# Nanobody variants against a Verrucomicrobiota response regulator receiver protein

The target is a response regulator receiver protein from Verrucomicrobiota, possibly a single domain of it.

Target sequence: MTETKTNCSHPVKNSGALIYVVDDEPMLLELATVILEPQGHNIKSFRDPEVALQTYAKANPKPAVLITDYAMHTMNGMELIEQFRRIDPNQKILLVSGTVGEDIFQNAPAKPDHFLAKPYQASELIDVVASLLKQQPR

Starting nanobody, numbered sequentially along the chain: QVQLVETGGGLVQPGGSLKLSCAASGSISQIMLTGWYRQAPGKQRELVATMAINGGTRSEDSVKGRFTISRDNAKNTVYLQMNSLKPEDTAVYYCNAAHKEQINQMYWGQGTQVTVSS

Here is the predicted structure of the unmutated complex.
């Protein structure tokens, strides 16, 4: 049996972040992974917002960015944002929606740091996540 | 625009095999992710398997080891090979695709019936 070593001369990338993605549509979770992992990020996907909350409460470290869809059947994205912000008021959150606009936040007790309307390009998701990661959490 | 047409469904005995095809009109090179869903009578549609633009695949646990997704880029076609079929696999199978320039604008086929019965 012949062993072959793979030579990699490419510079090492070391800027990845832990990102949670919550969406009850599994294809959209897979899409987020396919788009963001090549950027060096580590994606943890959740179909169930309650499972996402339970995992988040125990997580150390917490994700750098949480991405949630608005339209989920038992808990919408705004409700999920409120729950996450009770655990960590400084959590960076991206809300994605195809059915509602930014005006749903007008009286919300907790607002996302950024909103991305569906449909969007893969490059837009990459850029928004990169922008959120550059912002200092406080 | 991309149109998707599924073929290959039919009636099969338990333990049998079927190969579904999803032929795309238009260039598959703009497709970020393709997938197969199924919907059994009275049930919600569920994702079965996916294939990413880079060739990576994923399968639902209930079909892992039995179903394999593959593609032929020259024919703009994605396949679902289904082995060791069970009555629980009876459903209408749909392929879909997500375009990289409008991620949430998915294209769906009309579906093909798979019936597993003795």
């Amino acid at each position: 049996m012949t062993e072959t070593k793979t030579n990699c001369s490419h510079p090492v990338k070391n800027s990845g972040a832990l990102i949670y993605v919550v969406d009850d549509e599994p294809m959209l979770l897979e899409l987020a992974t396919v788009i963001l992992e090549p950027q060096g990020h580590n994606i943890k996907s959740f179909r169930d917002p309650e499972v996402a909350l339970q995992t988040y409460a125990k997580a150390n470290p917490k994700p750098a960015v949480l991405i949630t869809d608005y339209a989920m059947h038992t808990m919408n994205g705004m409700e999920l944002i409120e729950q996450f912000r009770r655990i960590d008021p400084n959590q960076k959150i991206l809300l994605v929606s195809g059915t509602v606009g930014e005006d749903i936040f007008q009286n919300a007790p907790a607002k996302p740091d950024h909103f991305l309307a569906k449909p969007y390009q893969a490059s837009e998701l990459i850029d928004v996540v990169a922008s959120l990661l550059k912002q200092q959490p406080r | 625009q991309v149109q998707l047409v599924e073929t290959g469904g039919g009636l099969v005995q338990p333990g049998g095999s079927l190969k579904l095809s999803c032929a795309a009109s238009g260039s598959i090179s703009q497709i970020m992710l393709t997938g197969w869903y199924r919907q059994a009578p009275g049930k919600q549609r569920e994702l079965v398997a996916t294939m990413a633009i880079n060739g990576g695949t994923r399968s639902e646990d209930s079909v892992k080891g039995r179903f394999t997704i593959s593609r032929d880029n020259a024919k703009n076609t994605v396949y679902l090979q289904m082995n060791s079929l069970k009555p629980e696999d009876t459903a209408v199978y749909y392929c879909n695709a997500a375009h990289k320039e409008q991620i949430n604008q998915m294209y769906w086929g009309q579906g093909t019936q798979v019936t597993v019965s003795s």

All structures here are computed, so every effect on binding is a prediction rather than a measurement.

## The CDR2 edge and the base of CDR3

What happens when the nanobody's Arg58 is mutated to Leu? Predicted affinity falls. This CDR2 arginine forms a salt bridge with target Glu30, whereas neutral leucine hardly reaches the glutamate. Losing the charge pair probably explains the drop, and the starting design remains the parent.

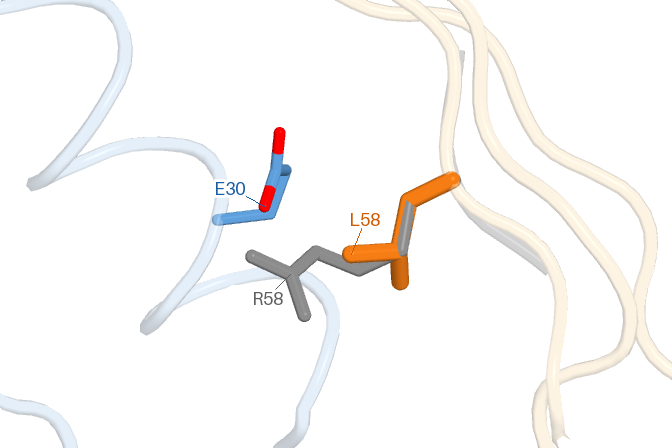
Arg58 to Leu beside target Glu30, with the old side chain in gray, the new one in orange and target residues in blue. Each close-up shows one of several predicted models, with close polar atoms joined by dashes; the text follows the consensus of the predictions, so the two can differ.

How does Ala98 to Ile fare in CDR3? Predicted affinity rises, making this variant the parent. Alanine touches only target Leu31, while isoleucine covers Met27 too. The larger nonpolar side chain likely fits this hydrophobic helix face better, although contacts elsewhere in CDR3 also shift.

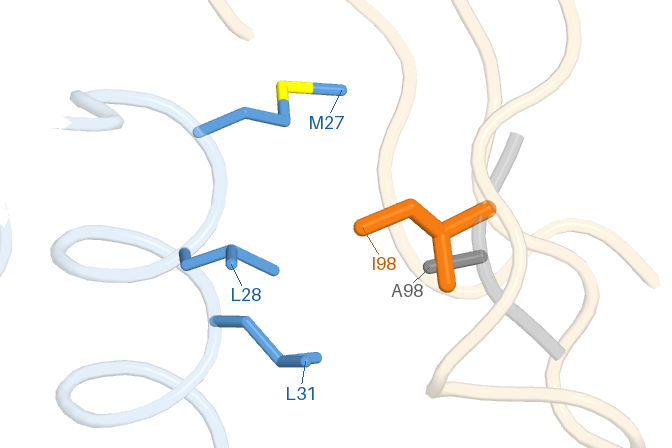
Ala98 to Ile with target Met27, Leu28 and Leu31.

What if Arg58 to Leu is combined with Ile98 to Pro? The pair lowers predicted affinity. Arg58's salt bridges, which in this parent reach target Glu30 and Glu37, disappear, and proline keeps target Leu31 but loses Met27. Leu58 is already unfavorable alone, so proline's share is unclear.

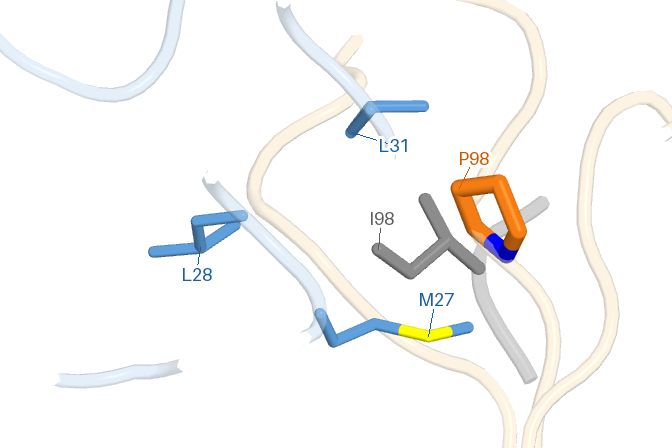
Ile98 to Pro with target Met27, Leu28 and Leu31.

And Thr50 to Val together with Ile98 to Leu? Predicted affinity falls sharply. Val50 in CDR2 adds target Met27 to its Glu30 contact, and Leu98 extends to target Leu28, but the nanobody's Asn104 loses its hydrogen bond to the target's Tyr120 backbone. The missing threonine hydroxyl or leucine's different branching could be responsible.

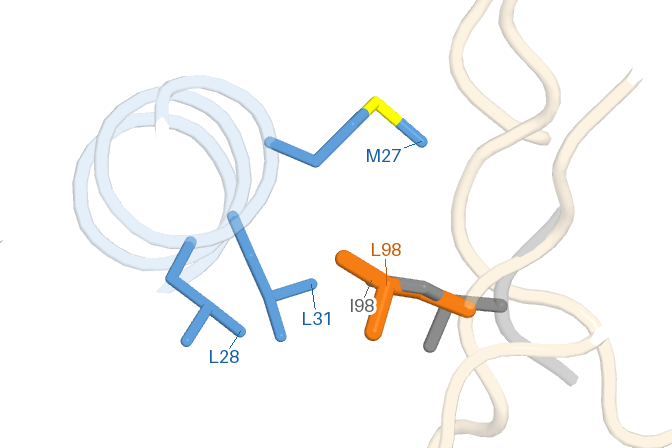
Ile98 to Leu with target Met27, Leu28 and Leu31.

What does Asn96 to Phe do? It brings a large fall in predicted affinity. Asn96 in CDR3 rests against target Met27, and with phenylalanine there the complex cannot be modeled reliably. The ring may be too bulky, but no dependable contacts are available to check that.

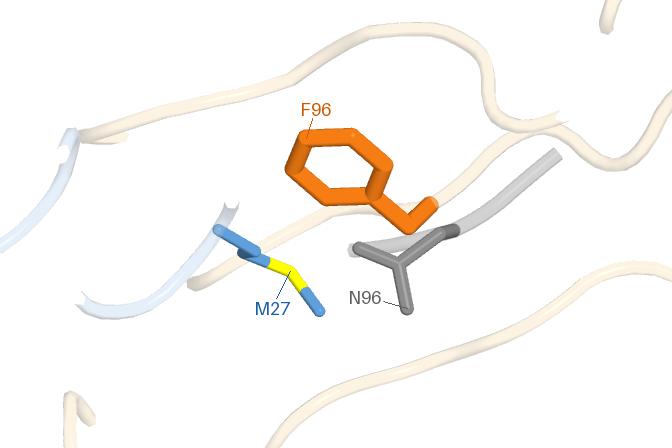
Asn96 to Phe beside target Met27.

How do Thr34 to Tyr in CDR1 and Thr50 to Gln work together? Predicted affinity drops steeply. Position 34 still only grazes target Met27, and position 50 still meets Glu30. However, the nanobody's Tyr37 and Asn104 lose hydrogen bonds to the target backbone, suggesting that one or both larger side chains disturb the wider fit.

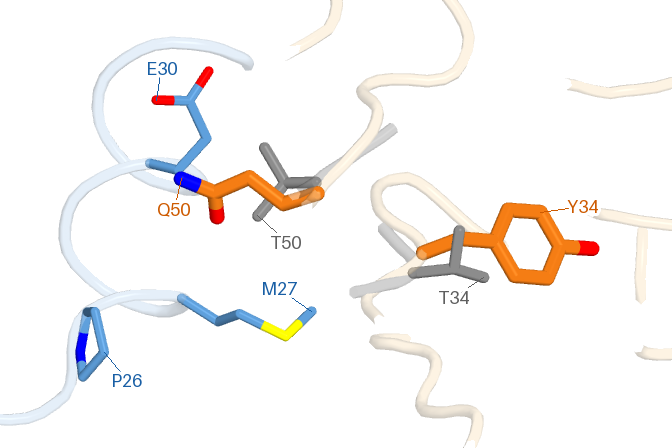
Thr34 to Tyr and Thr50 to Gln near target Pro26, Met27 and Glu30.

## CDR3 along the target loop

What comes of Asn104 to Gly? Predicted affinity rises, and the mutation is carried forward. Asparagine lies against target Lys118, Pro119 and Tyr120 and hydrogen-bonds to the Tyr120 backbone, all of which glycine largely gives up. In exchange, the nanobody's Lys100 and Ile103 regain backbone hydrogen bonds with target Ala122 and Tyr120, and Ile103 reaches target Ile35 again. Glycine's flexibility may let CDR3 settle more closely.

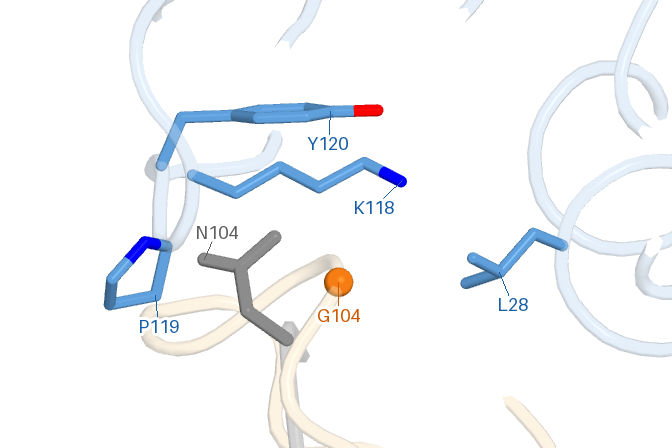
Asn104 to Gly with target Leu28, Lys118, Pro119 and Tyr120.

Does Gln105 to Leu make a difference? Predicted affinity is essentially unchanged, so the parent keeps glutamine. Leucine turns a glancing contact with target Pro119 into real packing, but that apparently adds little.

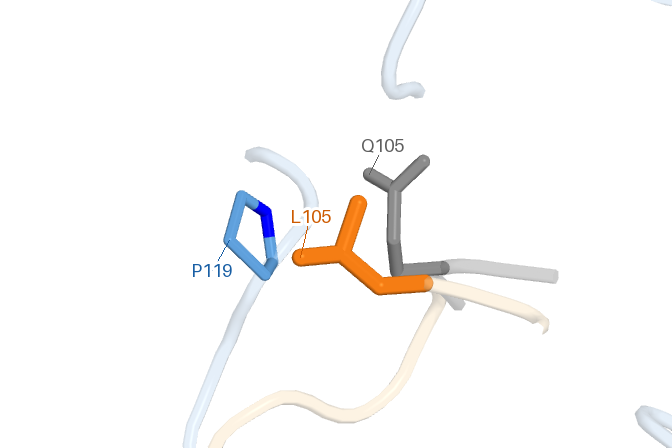
Gln105 to Leu beside target Pro119.

What about Ala52 to Ser in CDR2 with Lys100 to Tyr? This variant falls below the parent in predicted affinity. Ser52 still touches target Val34, and Tyr100 keeps the backbone hydrogen bond to target Ala122 while adding packing there. The contacts show no obvious loss, though a hydroxyl against nonpolar valine could be a cost.

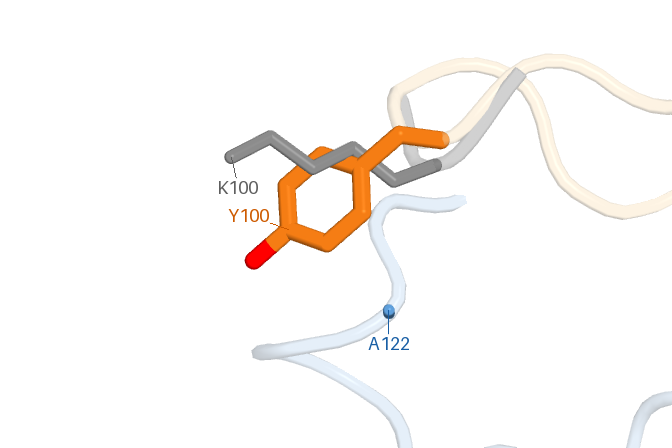
Lys100 to Tyr beside target Ala122.

## CDR1 and CDR2 against the helix

What follows from Thr50 to Leu alone? Predicted affinity falls. In this parent, threonine hydrogen-bonds to target Glu30, while leucine can only pack against Glu30 and Met27. Since the Val50 and Gln50 variants also lose ground, albeit with other mutations present, the site seems to prefer a side chain both small and polar.

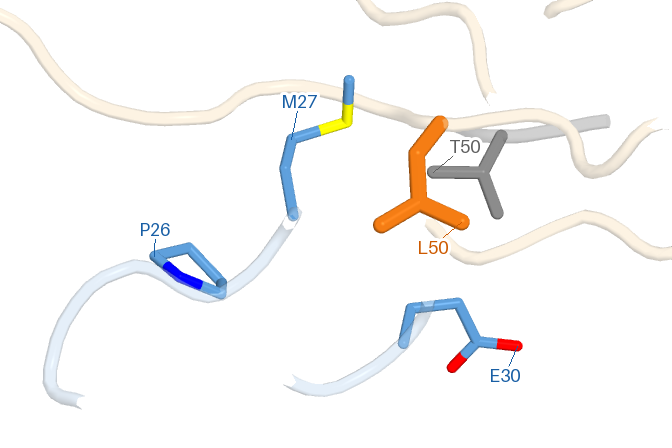
Thr50 to Leu near target Pro26, Met27 and Glu30.

How does the parent respond to Leu33 to Tyr plus Arg58 to Gln? Its predicted affinity falls a long way. Tyr33 in CDR1 keeps leucine's contacts with target Met27, Glu30 and Leu31 and adds Val34, but the nanobody's Ala52 loses its hold on that valine. Gln58 cannot form the salt bridge with target Glu30, so either mutation could contribute.

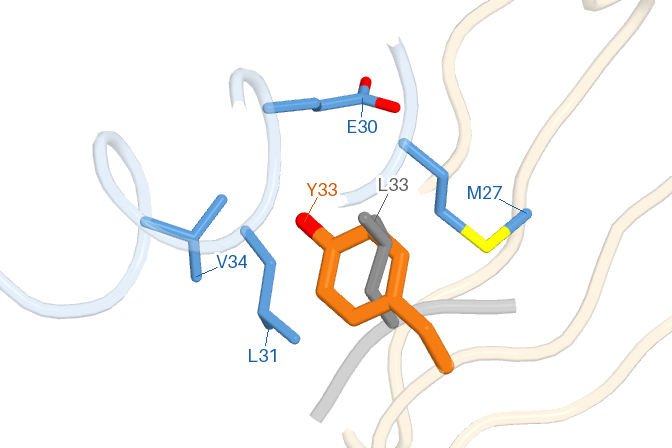
Leu33 to Tyr with target Met27, Glu30, Leu31 and Val34.

And Leu33 to Phe by itself? The fall in predicted affinity is again large, even with Arg58 intact. The ring also reaches target Val34, while the nanobody's Leu47 leaves target Met27 and its Glu60 comes close to the like-charged target Glu30. Both aromatic variants lose the backbone bond from Lys100 to target Ala122, suggesting that a ring here pushes the partners out of alignment.

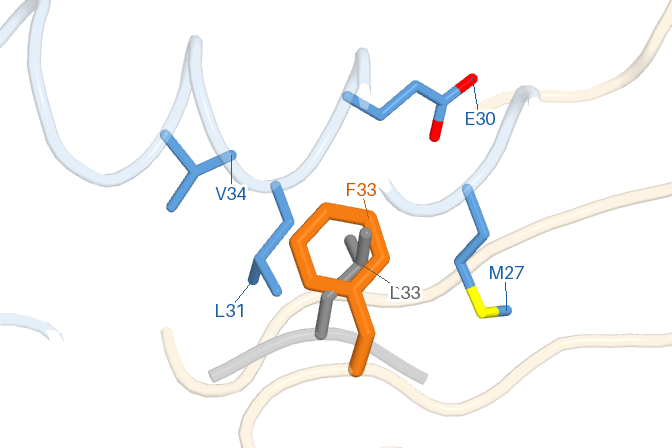
Leu33 to Phe with target Met27, Glu30, Leu31 and Val34.

## CDR3 and neighboring CDR1 across helix and loop

What is the effect of Gln102 to Arg with Ile103 to Leu? Predicted affinity rises, and both mutations join the parent. Arg102 lies against target Pro119, which glutamine only brushes. Leu103 retains isoleucine's contacts with target Leu31, Ile35, Tyr120 and Ala122 and adds Gln121. The nanobody's Glu101 gains hydrogen bonds to that glutamine, while Lys100 loses its bond to Ala122. A closer fit along the target loop may explain the gain, but neither mutation is tested alone.

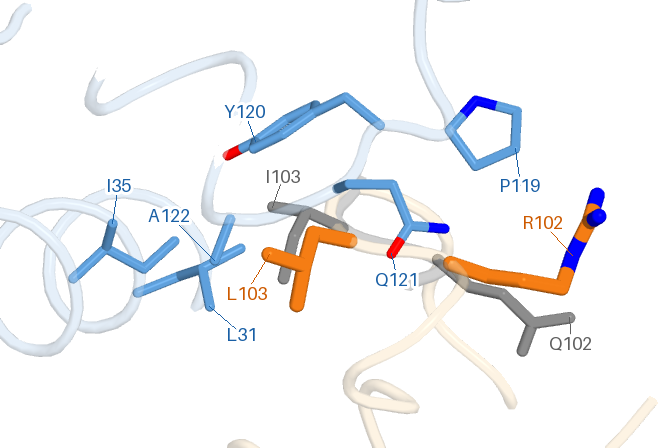
Gln102 to Arg and Ile103 to Leu with target Leu31, Ile35 and Pro119 through Ala122.

Where does Ile98 to Tyr lead? Predicted affinity plunges. Tyrosine adds target Leu28 to Met27 and Leu31, but the nanobody's Met32 loses target Leu31 and its Met106 loses target Met27. The ring probably crowds out neighbors that already cover this patch.

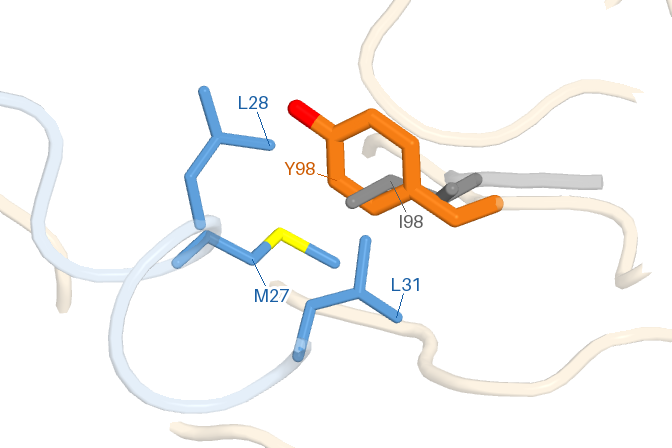
Ile98 to Tyr with target Met27, Leu28 and Leu31.

Does Thr34 to Ile change anything? Predicted affinity holds about level, and threonine stays. Both side chains only skim target Met27, so a similarly branched replacement seems to matter little.

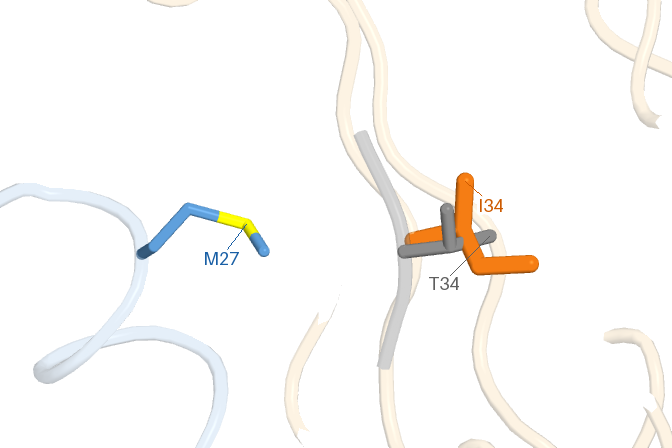
Thr34 to Ile near target Met27.

What if Leu103 goes back to Ile while Gln105 becomes Met? Predicted affinity declines. Met105 packs against target Pro119, but Ile103 loses target Gln121, and the nanobody's Glu101 loses its backbone hydrogen bond to that residue. Because similar packing by Leu105 is neutral, the reversal at 103 is the likelier cause, though this variant cannot prove it.

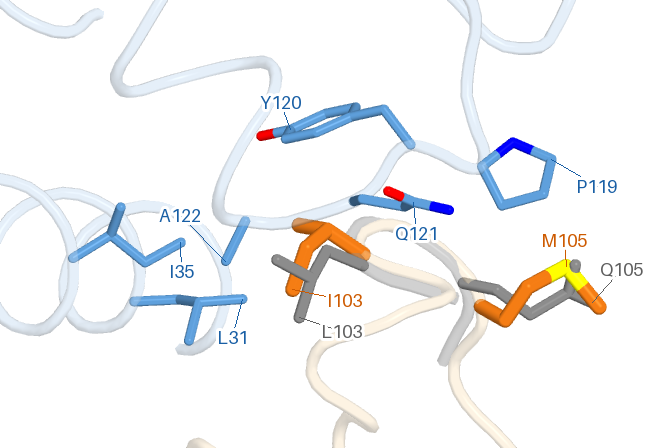
Leu103 to Ile and Gln105 to Met with target Leu31, Ile35 and Pro119 through Ala122.

How do Lys100 to Gln and Met106 to Tyr turn out? Together they lower predicted affinity. Position 100 has little contact with the target either way. Tyr106 keeps target Glu25 and Leu28 but loses Met27, and Glu101 gives up a hydrogen bond to target Gln121. Flexible methionine may follow this surface better than a rigid ring, although Gln100 could also contribute.

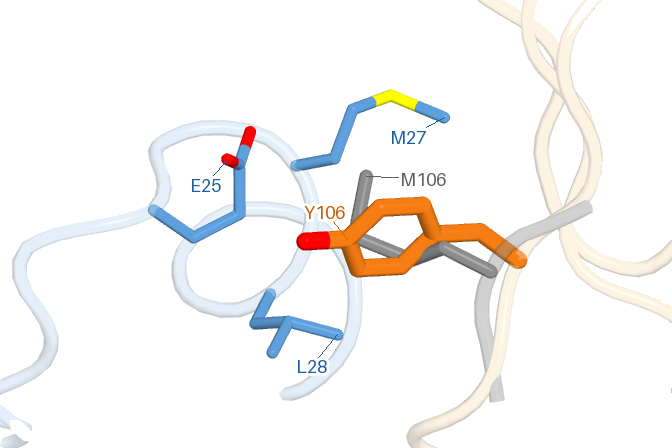
Met106 to Tyr with target Glu25, Met27 and Leu28.

## The whole interface

The best design carries Ala98 to Ile, Gln102 to Arg, Ile103 to Leu and Asn104 to Gly. Its predicted affinity is far above that of the starting nanobody, and its interface is modeled with confidence.

Final sequence: QVQLVETGGGLVQPGGSLKLSCAASGSISQIMLTGWYRQAPGKQRELVATMAINGGTRSEDSVKGRFTISRDNAKNTVYLQMNSLKPEDTAVYYCNAIHKERLGQMYWGQGTQVTVSS

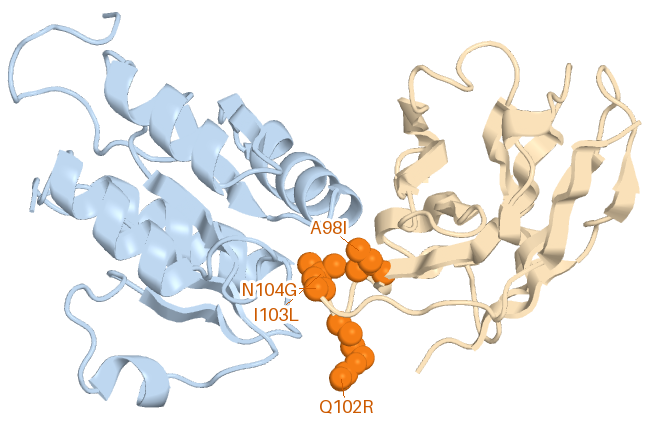
The final complex, with the target in pale blue, the nanobody in pale orange and the mutated side chains as orange spheres.

What does this target want from a binder? The predictions favor covering its hydrophobic helix face, from Met27 to Ile35, with nonaromatic, nonpolar side chains: Leu33, Ile98, Leu103 and Met106, supported by Met32, Leu47 and Ala52. At the acidic edge, they favor positive Arg58 and small, polar Thr50 near target Glu30, while framework Tyr37 hydrogen-bonds to target Glu25.

Along the target's Pro119 to Ala122 stretch, the favored CDR3 has flexible Gly104, Arg102 against the proline, Glu101 bonded to Gln121 and the Leu103 backbone paired with Tyr120. The predictions argue against aromatic rings at nanobody positions 33, 96 and 98, and against removing the charge at 58. Extra contacts alone are a poor guide, since several variants that touch more target residues are predicted to bind more weakly.